Recognition of a Pedobacter peptidase by a nanobody

An arginine, set in a strand beside a cysteine, an isoleucine and a tryptophan, marks this site on a Peptidase S24/S26A/S26B/S26C domain-containing protein from Pedobacter. The sequence shown may be one domain of the protein. All structures and changes in binding described here come from computation, not experiment.

Target: MREVELFKRGTAQTLVPLFAKDEKLTFQSPVSEYEQLRTTLNTEGEVSSHELYFAKVIGEGMIASGIFPDDMLVVDQSLEPEQGDIVVCELAGSFMLRAYYTKAGRAYLLADNNYFKPVELDKGANCRIWGVVPFSLIDQRRRKNARISRFEQFLR

Starting nanobody: QVQLQESGGGLVQAGGSLRLSCAASGNTLSRNIMGWYRQAPGKEREFVASISYKGTALYADSVKGRFTISRDNAKNTVYLQMNSLKPEDTAVYYCAVNRGFWYSTNLEDNYWGQGTQVTVSS

The predicted pose of the binder on its target:
Amino acid sequence: MREVELFKRGTAQTLVPLFAKDEKLTFQSPVSEYEQLRTTLNTEGEVSSHELYFAKVIGEGMIASGIFPDDMLVVDQSLEPEQGDIVVCELAGSFMLRAYYTKAGRAYLLADNNYFKPVELDKGANCRIWGVVPFSLIDQRRRKNARISRFEQFLR
Amino acid sequence: QVQLQESGGGLVQAGGSLRLSCAASGNTLSRNIMGWYRQAPGKEREFVASISYKGTALYADSVKGRFTISRDNAKNTVYLQMNSLKPEDTAVYYCAVNRGFWYSTNLEDNYWGQGTQVTVSS
């Protein structure tokens, strides 16, 4: 049950699907300014540029944290997961969006959505943490129809 | 290439202690997860402990409270202090460094050392 689609950098500031073959999914990166800023601020150079991925949100695992389908996420493999971080992870072959949480020497992947059960890292099936999500980009133009509906109510 | 060298194994009586060391060299990621796995004869290799670059430690239930993992980032070396050893802890202990993930249960995602034998006599 896939909750994110992963992308890597392509040529000319594009994002290319990491695993899918469909080149029609390739698009211009909306996060190019983040990439440029991070490269400029990173005096050590090559590590940060090789460890960035991007995710398009498909599922609702972190909806209570304000992350909705069609949002774009920065996925940074150079960041170590810390308490409360949102991570992209692979659970039993499916990519998911979860919170990293530690308690009493145990680590968990938690959804911010009551529908999903907690997963304890040392007791789960095949699991990988792909990277930490430090930023999300919300496509405000995609969300305009919901706002327009609310605005019509305001003017009644 | 990443090279891992374990040391510190040996024979010890039940209730005793050993300290394992593992130094990593070569092209490691600048920030990595280091850890220990063990394999008894006829059994699958199992997770023992791991430690992140920032010092967050995770333990298997079977060793929690008895084993302590630590690391020296300047030396790129991980240590496993094993106290209150039991005959069931007898195994070859392998040092592991993850190839690119902050956490992975997939054994193919690790670089591995050659192993060091720990034998706990009753």

Numbering is sequential along each chain. The nanobody's CDR3 lies along the target's C127 to W130 strand, while CDR2 meets the loop around target E80. Each mutant is compared with the template, the best design so far.

The first mutant combines Y to M at position 103 with T to M at position 105, both in CDR3, and underperforms in silico. In the template, Y103 packs against target L121, C127 and I129 and hydrogen bonds to L121, D122 and I129, while T105 bonds to the backbone of C127. Methionine lacks the hydroxyl of either residue, but the mutant has no reliable pose to show what is lost. The template stays.

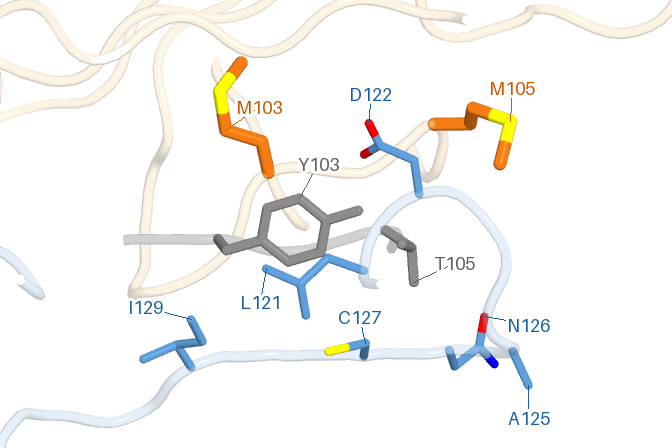
Y to M at 103 and T to M at 105, overlaid on the template's pose near target L121, C127 and I129, with old side chains gray, new ones orange and target residues blue. In every panel, a dashed line is a polar contact in that particular model; only those that persist from model to model count as bonds in the text.

With D to P at position 109, in CDR3, predicted affinity falls. D109 forms a salt bridge with target R128. Proline has no charge and restricts the backbone, and either property might explain why the complex can no longer be modelled with confidence. D109 is retained.

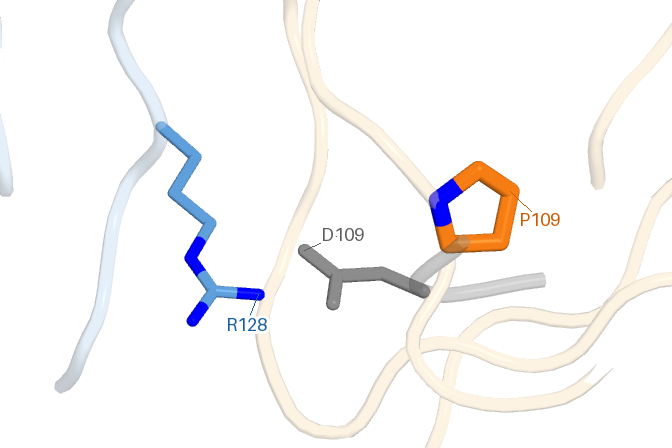
D to P at 109, beside target R128.

Pairing Y to L at position 53, in CDR2, with S to N at position 104, in CDR3, weakens the modelled interaction. Y53 only grazes target E80, and S104 lightly touches C127 and R128. These faint contacts do not explain the result, and the mutant's placement is uncertain. Neither substitution is kept.

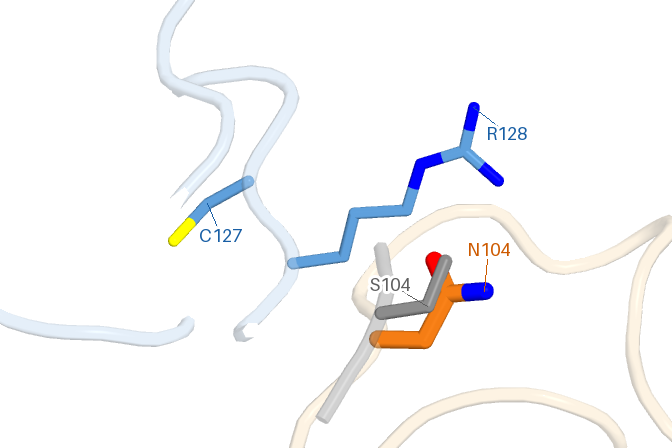
S to N at 104, near target C127 and R128.

On its own, S to N at position 104 is also expected to hurt, again leaving no dependable pose. Serine may suit this spot because it is small enough to let CDR3 lie close to the target strand. It stays in the template.

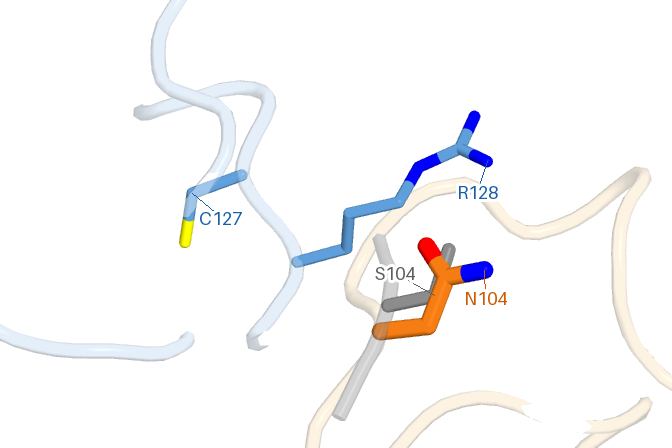
S to N at 104 as a single substitution, with target C127 and R128.

When Y to M at position 103 is made alone, the modelled interface deteriorates and the pose becomes uncertain. A flexible thioether is probably a poor replacement for a flat ring that rests on target L121, C127 and I129 and also offers a hydroxyl. Y103 remains.

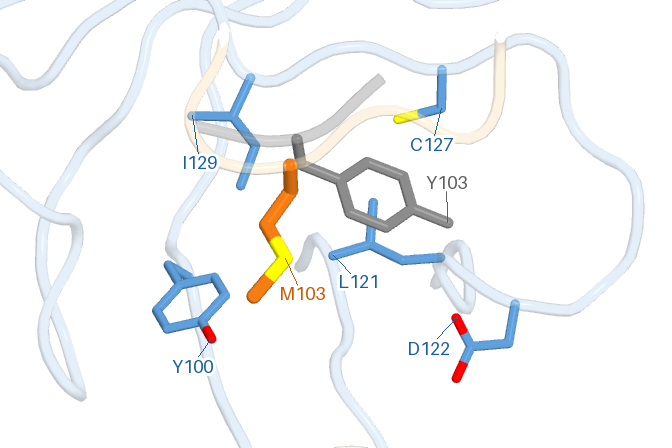
Y to M at 103, among target L121, D122, C127 and I129.

A mutant with T to L at position 28, in CDR1, and N to F at position 106, in CDR3, outperforms the template in silico. Position 28 makes no lasting contact before or after. N106 merely brushes target R128, whereas F106 packs against N126, C127 and R128. An aromatic ring can lie well against an arginine, which makes this the likelier source of the gain, though neither substitution is tested alone. Both enter the template.

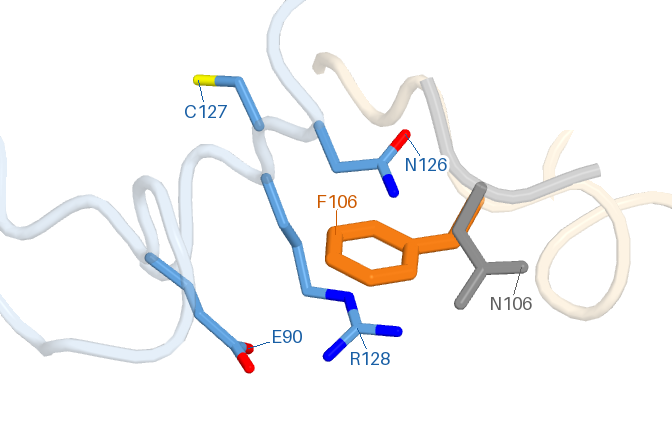
N to F at 106, with target E90, N126, C127 and R128.

Predicted affinity falls sharply with S to D at position 52, in CDR2. S52 hydrogen bonds to target E80. Aspartate would replace that donor with a negative charge facing another, a plausible reason why no credible pose emerges. Serine is retained.

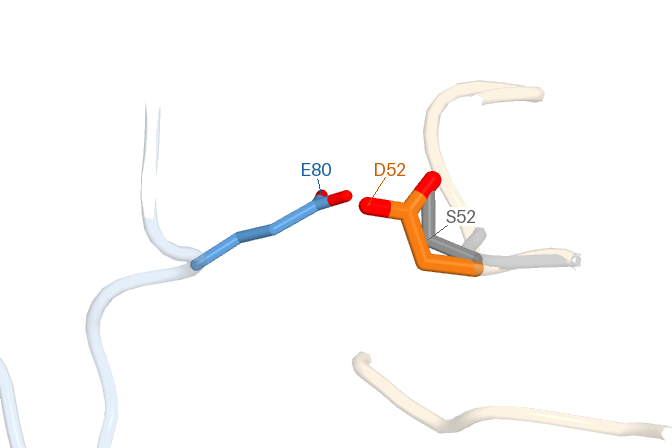
S to D at 52, overlaid on the template's pose beside target E80.

Two CDR3 substitutions, F to R at position 101 and F to M at position 106, together make the modelled interaction much weaker. F101 packs on target R128 and W130, and F106 also covers R128. The mutant removes both rings and could bring a positive charge near that arginine. Its pose is unresolved, and the two effects cannot be separated. Both phenylalanines stay.

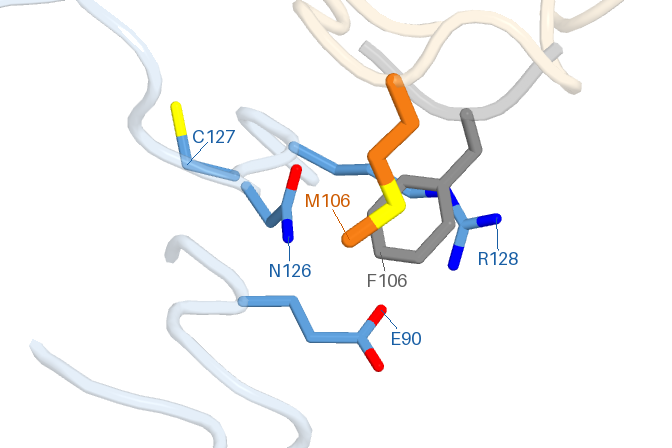
F to M at 106, near target E90, N126, C127 and R128.

The modelled interface improves with L to I at position 58, in CDR2, and N to Y at position 110, in CDR3. L58 skims target A107 and D122, and I58 adds only faint contacts with target Y100 and G105. Neither residue at 110 engages the target steadily. Nearby, T105 gains packing on target N126 and C127, while F106 loses it on C127. The contacts give no clear cause for the gain, and both substitutions are carried forward.

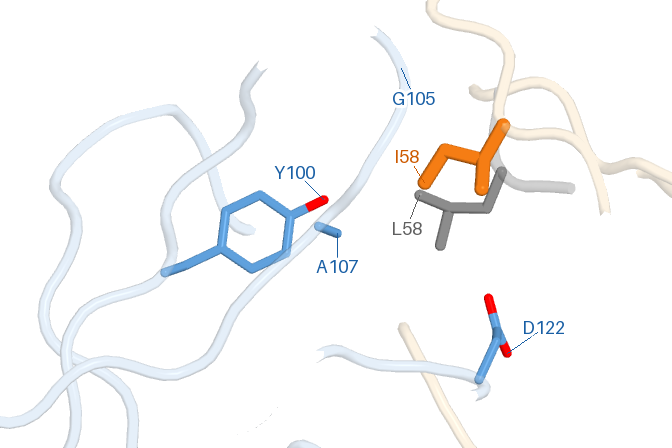
L to I at 58, with target Y100, G105, A107 and D122.

With I to E at position 33, in CDR1, predicted affinity rises. Isoleucine makes no steady contact, but glutamate forms a salt bridge with target K123, which loses its bridge to framework D61. Framework F47 shifts its packing from target D122 to K123, the binder's K54 and I58 gain packing on E80 and D122 respectively, and Y103 loses a hydrogen bond to D122. The new charge pair appears to be worth the exchange, and E33 joins the template.

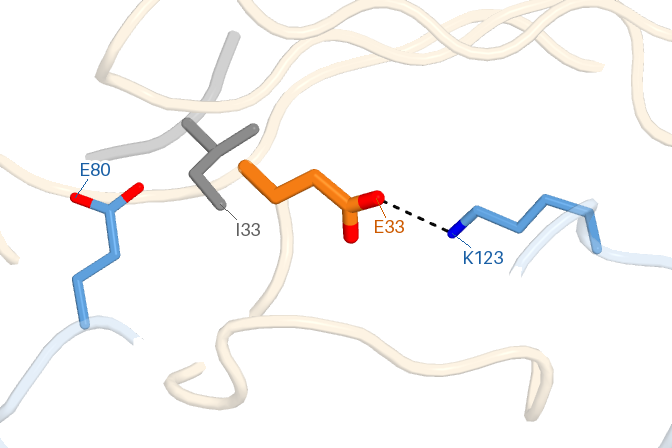
I to E at 33, with target E80 and K123.

F to E at position 106 is expected to hurt badly. Glutamate might seem a natural partner for target R128, but it gives up the ring that packs on N126, C127 and R128, and could be repelled by nearby target E90. With no trustworthy pose, these reasons remain inferences. F106 is kept.

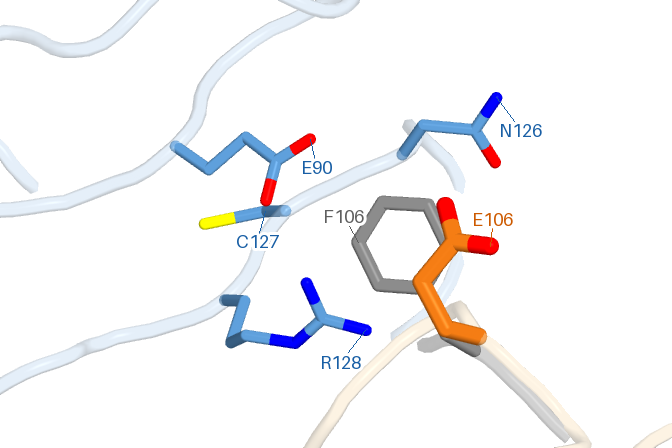
F to E at 106, overlaid on the template's pose near target E90, N126, C127 and R128.

The mutant with Y to T at position 110 underperforms by a wide margin in silico and cannot be placed reliably. In the current template, Y110 hydrogen bonds to target K123. Threonine also has a hydroxyl but is much shorter, so it may lack the reach or bulk that now suits this part of CDR3. The template is unchanged.

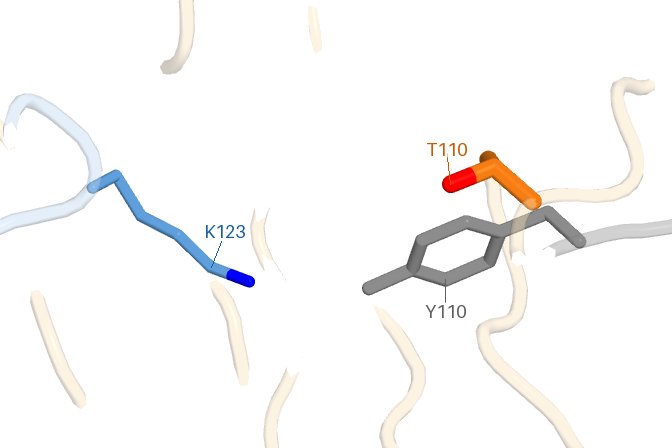
Y to T at 110, near target K123.

Combining F to D at position 101 with Y to F at position 103 greatly weakens the modelled interaction. F101 packs on target Q77, R128 and W130, a surface that a small acid is unlikely to cover. Y103 now hydrogen bonds to the backbone of target D122 and K123, and phenylalanine lacks its hydroxyl. Either loss could matter, and the pose is too uncertain to tell. Both are discarded.

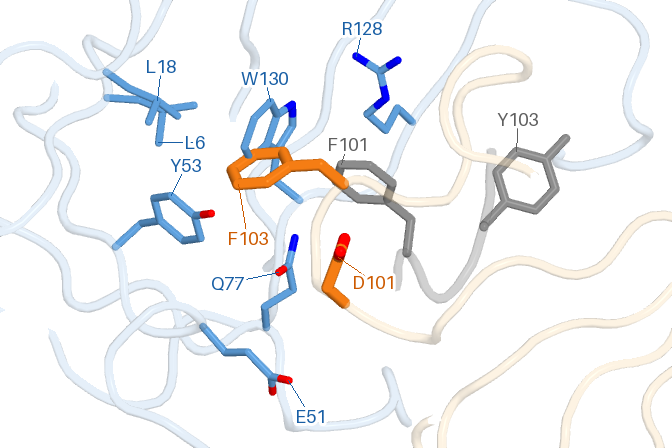
F to D at 101 and Y to F at 103, overlaid on the template's pose, with target residues including Q77, R128 and W130.

With Y to H at position 53 and Y to F at position 110, the modelled interaction gets stronger. H53 lightly touches target E80, where Y53 now makes no steady contact. F110 gives up the hydrogen bond to target K123 and only brushes it, which suggests that the ring matters more here than the hydroxyl. T105 trades a hydrogen bond to the backbone of target A125 for one to N126, and K54 loses its salt bridge with target E82. These changes do not single out a cause. Both substitutions pass into the template.

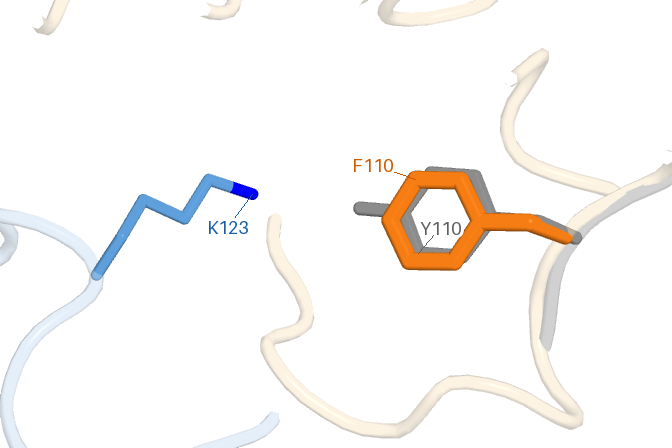
Y to F at 110, beside target K123.

The modelled interface deteriorates severely with E to R at position 33 and Y to E at position 103. Arginine would put a like charge where E33 pairs with target K123, and glutamate would put an acid where the tyrosine ring rests on L121, C127 and I129. No convincing pose results, either change could be responsible, and neither is kept.

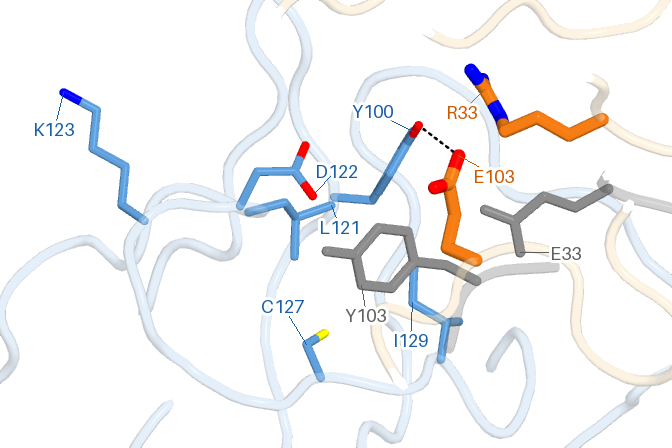
E to R at 33 and Y to E at 103, near target L121, K123, C127 and I129.

For T to N at position 56, in CDR2, together with Y to W at position 103, predicted affinity falls steeply. Position 56 has no stable contact in either form. W103 preserves the packing and the main-chain bond to target I129, but loses the hydrogen bonds to the backbone of D122 and K123. I58 also loses its packing on those two residues, and T105 its bond to target N126. The larger ring, lacking a hydroxyl, probably disturbs this loop, though an effect of N56 is not excluded. The template stands.

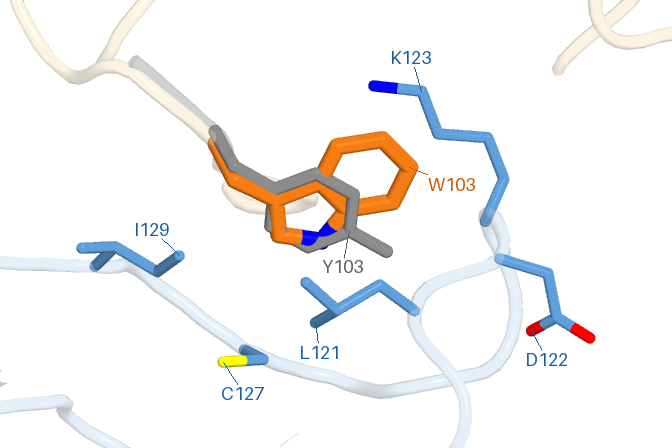
Y to W at 103, among target L121, D122, K123, C127 and I129.

The best design carries L28, E33, H53, I58, F106 and F110. It far outperforms the starting nanobody in silico, and its interface is modelled with confidence.

Final nanobody: QVQLQESGGGLVQAGGSLRLSCAASGNLLSRNEMGWYRQAPGKEREFVASISHKGTAIYADSVKGRFTISRDNAKNTVYLQMNSLKPEDTAVYYCAVNRGFWYSTFLEDFYWGQGTQVTVSS

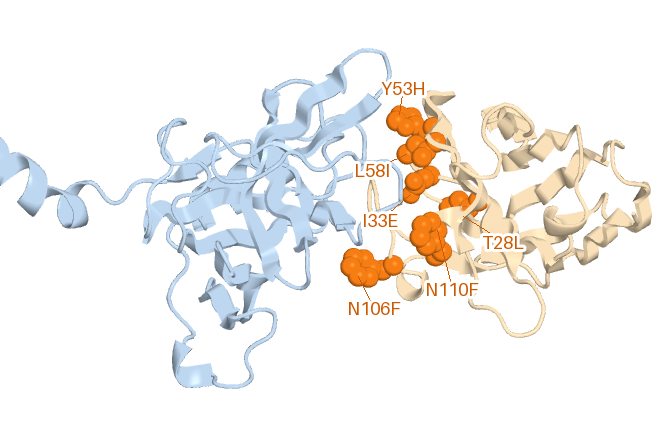
The final complex, with the target pale blue, the binder pale orange and side chains that differ from the start as orange spheres.

The predictions favor a CDR3 that pairs with the target strand through main-chain bonds, from Y103 to I129 and from T105 to C127. Position 103 does best as tyrosine, which supplies both a ring and a hydroxyl, with a small serine beside it at 104. Target R128 is best met by aromatic rings at 101 and 106, with salt bridges from E108 and D109. Target K123 favors an acid at 33, and an aromatic residue is preferred nearby at 110. The target's Q77 to P81 loop is held by W102 and by a salt bridge from K54 to E80, although neither binder residue is varied here.

The predictions argue against an acid at 52 or 106, asparagine at 104, proline at 109, threonine at 110 and replacing Y103. Charges at 101 and arginine at 33 also fare poorly, but only in combination with other substitutions.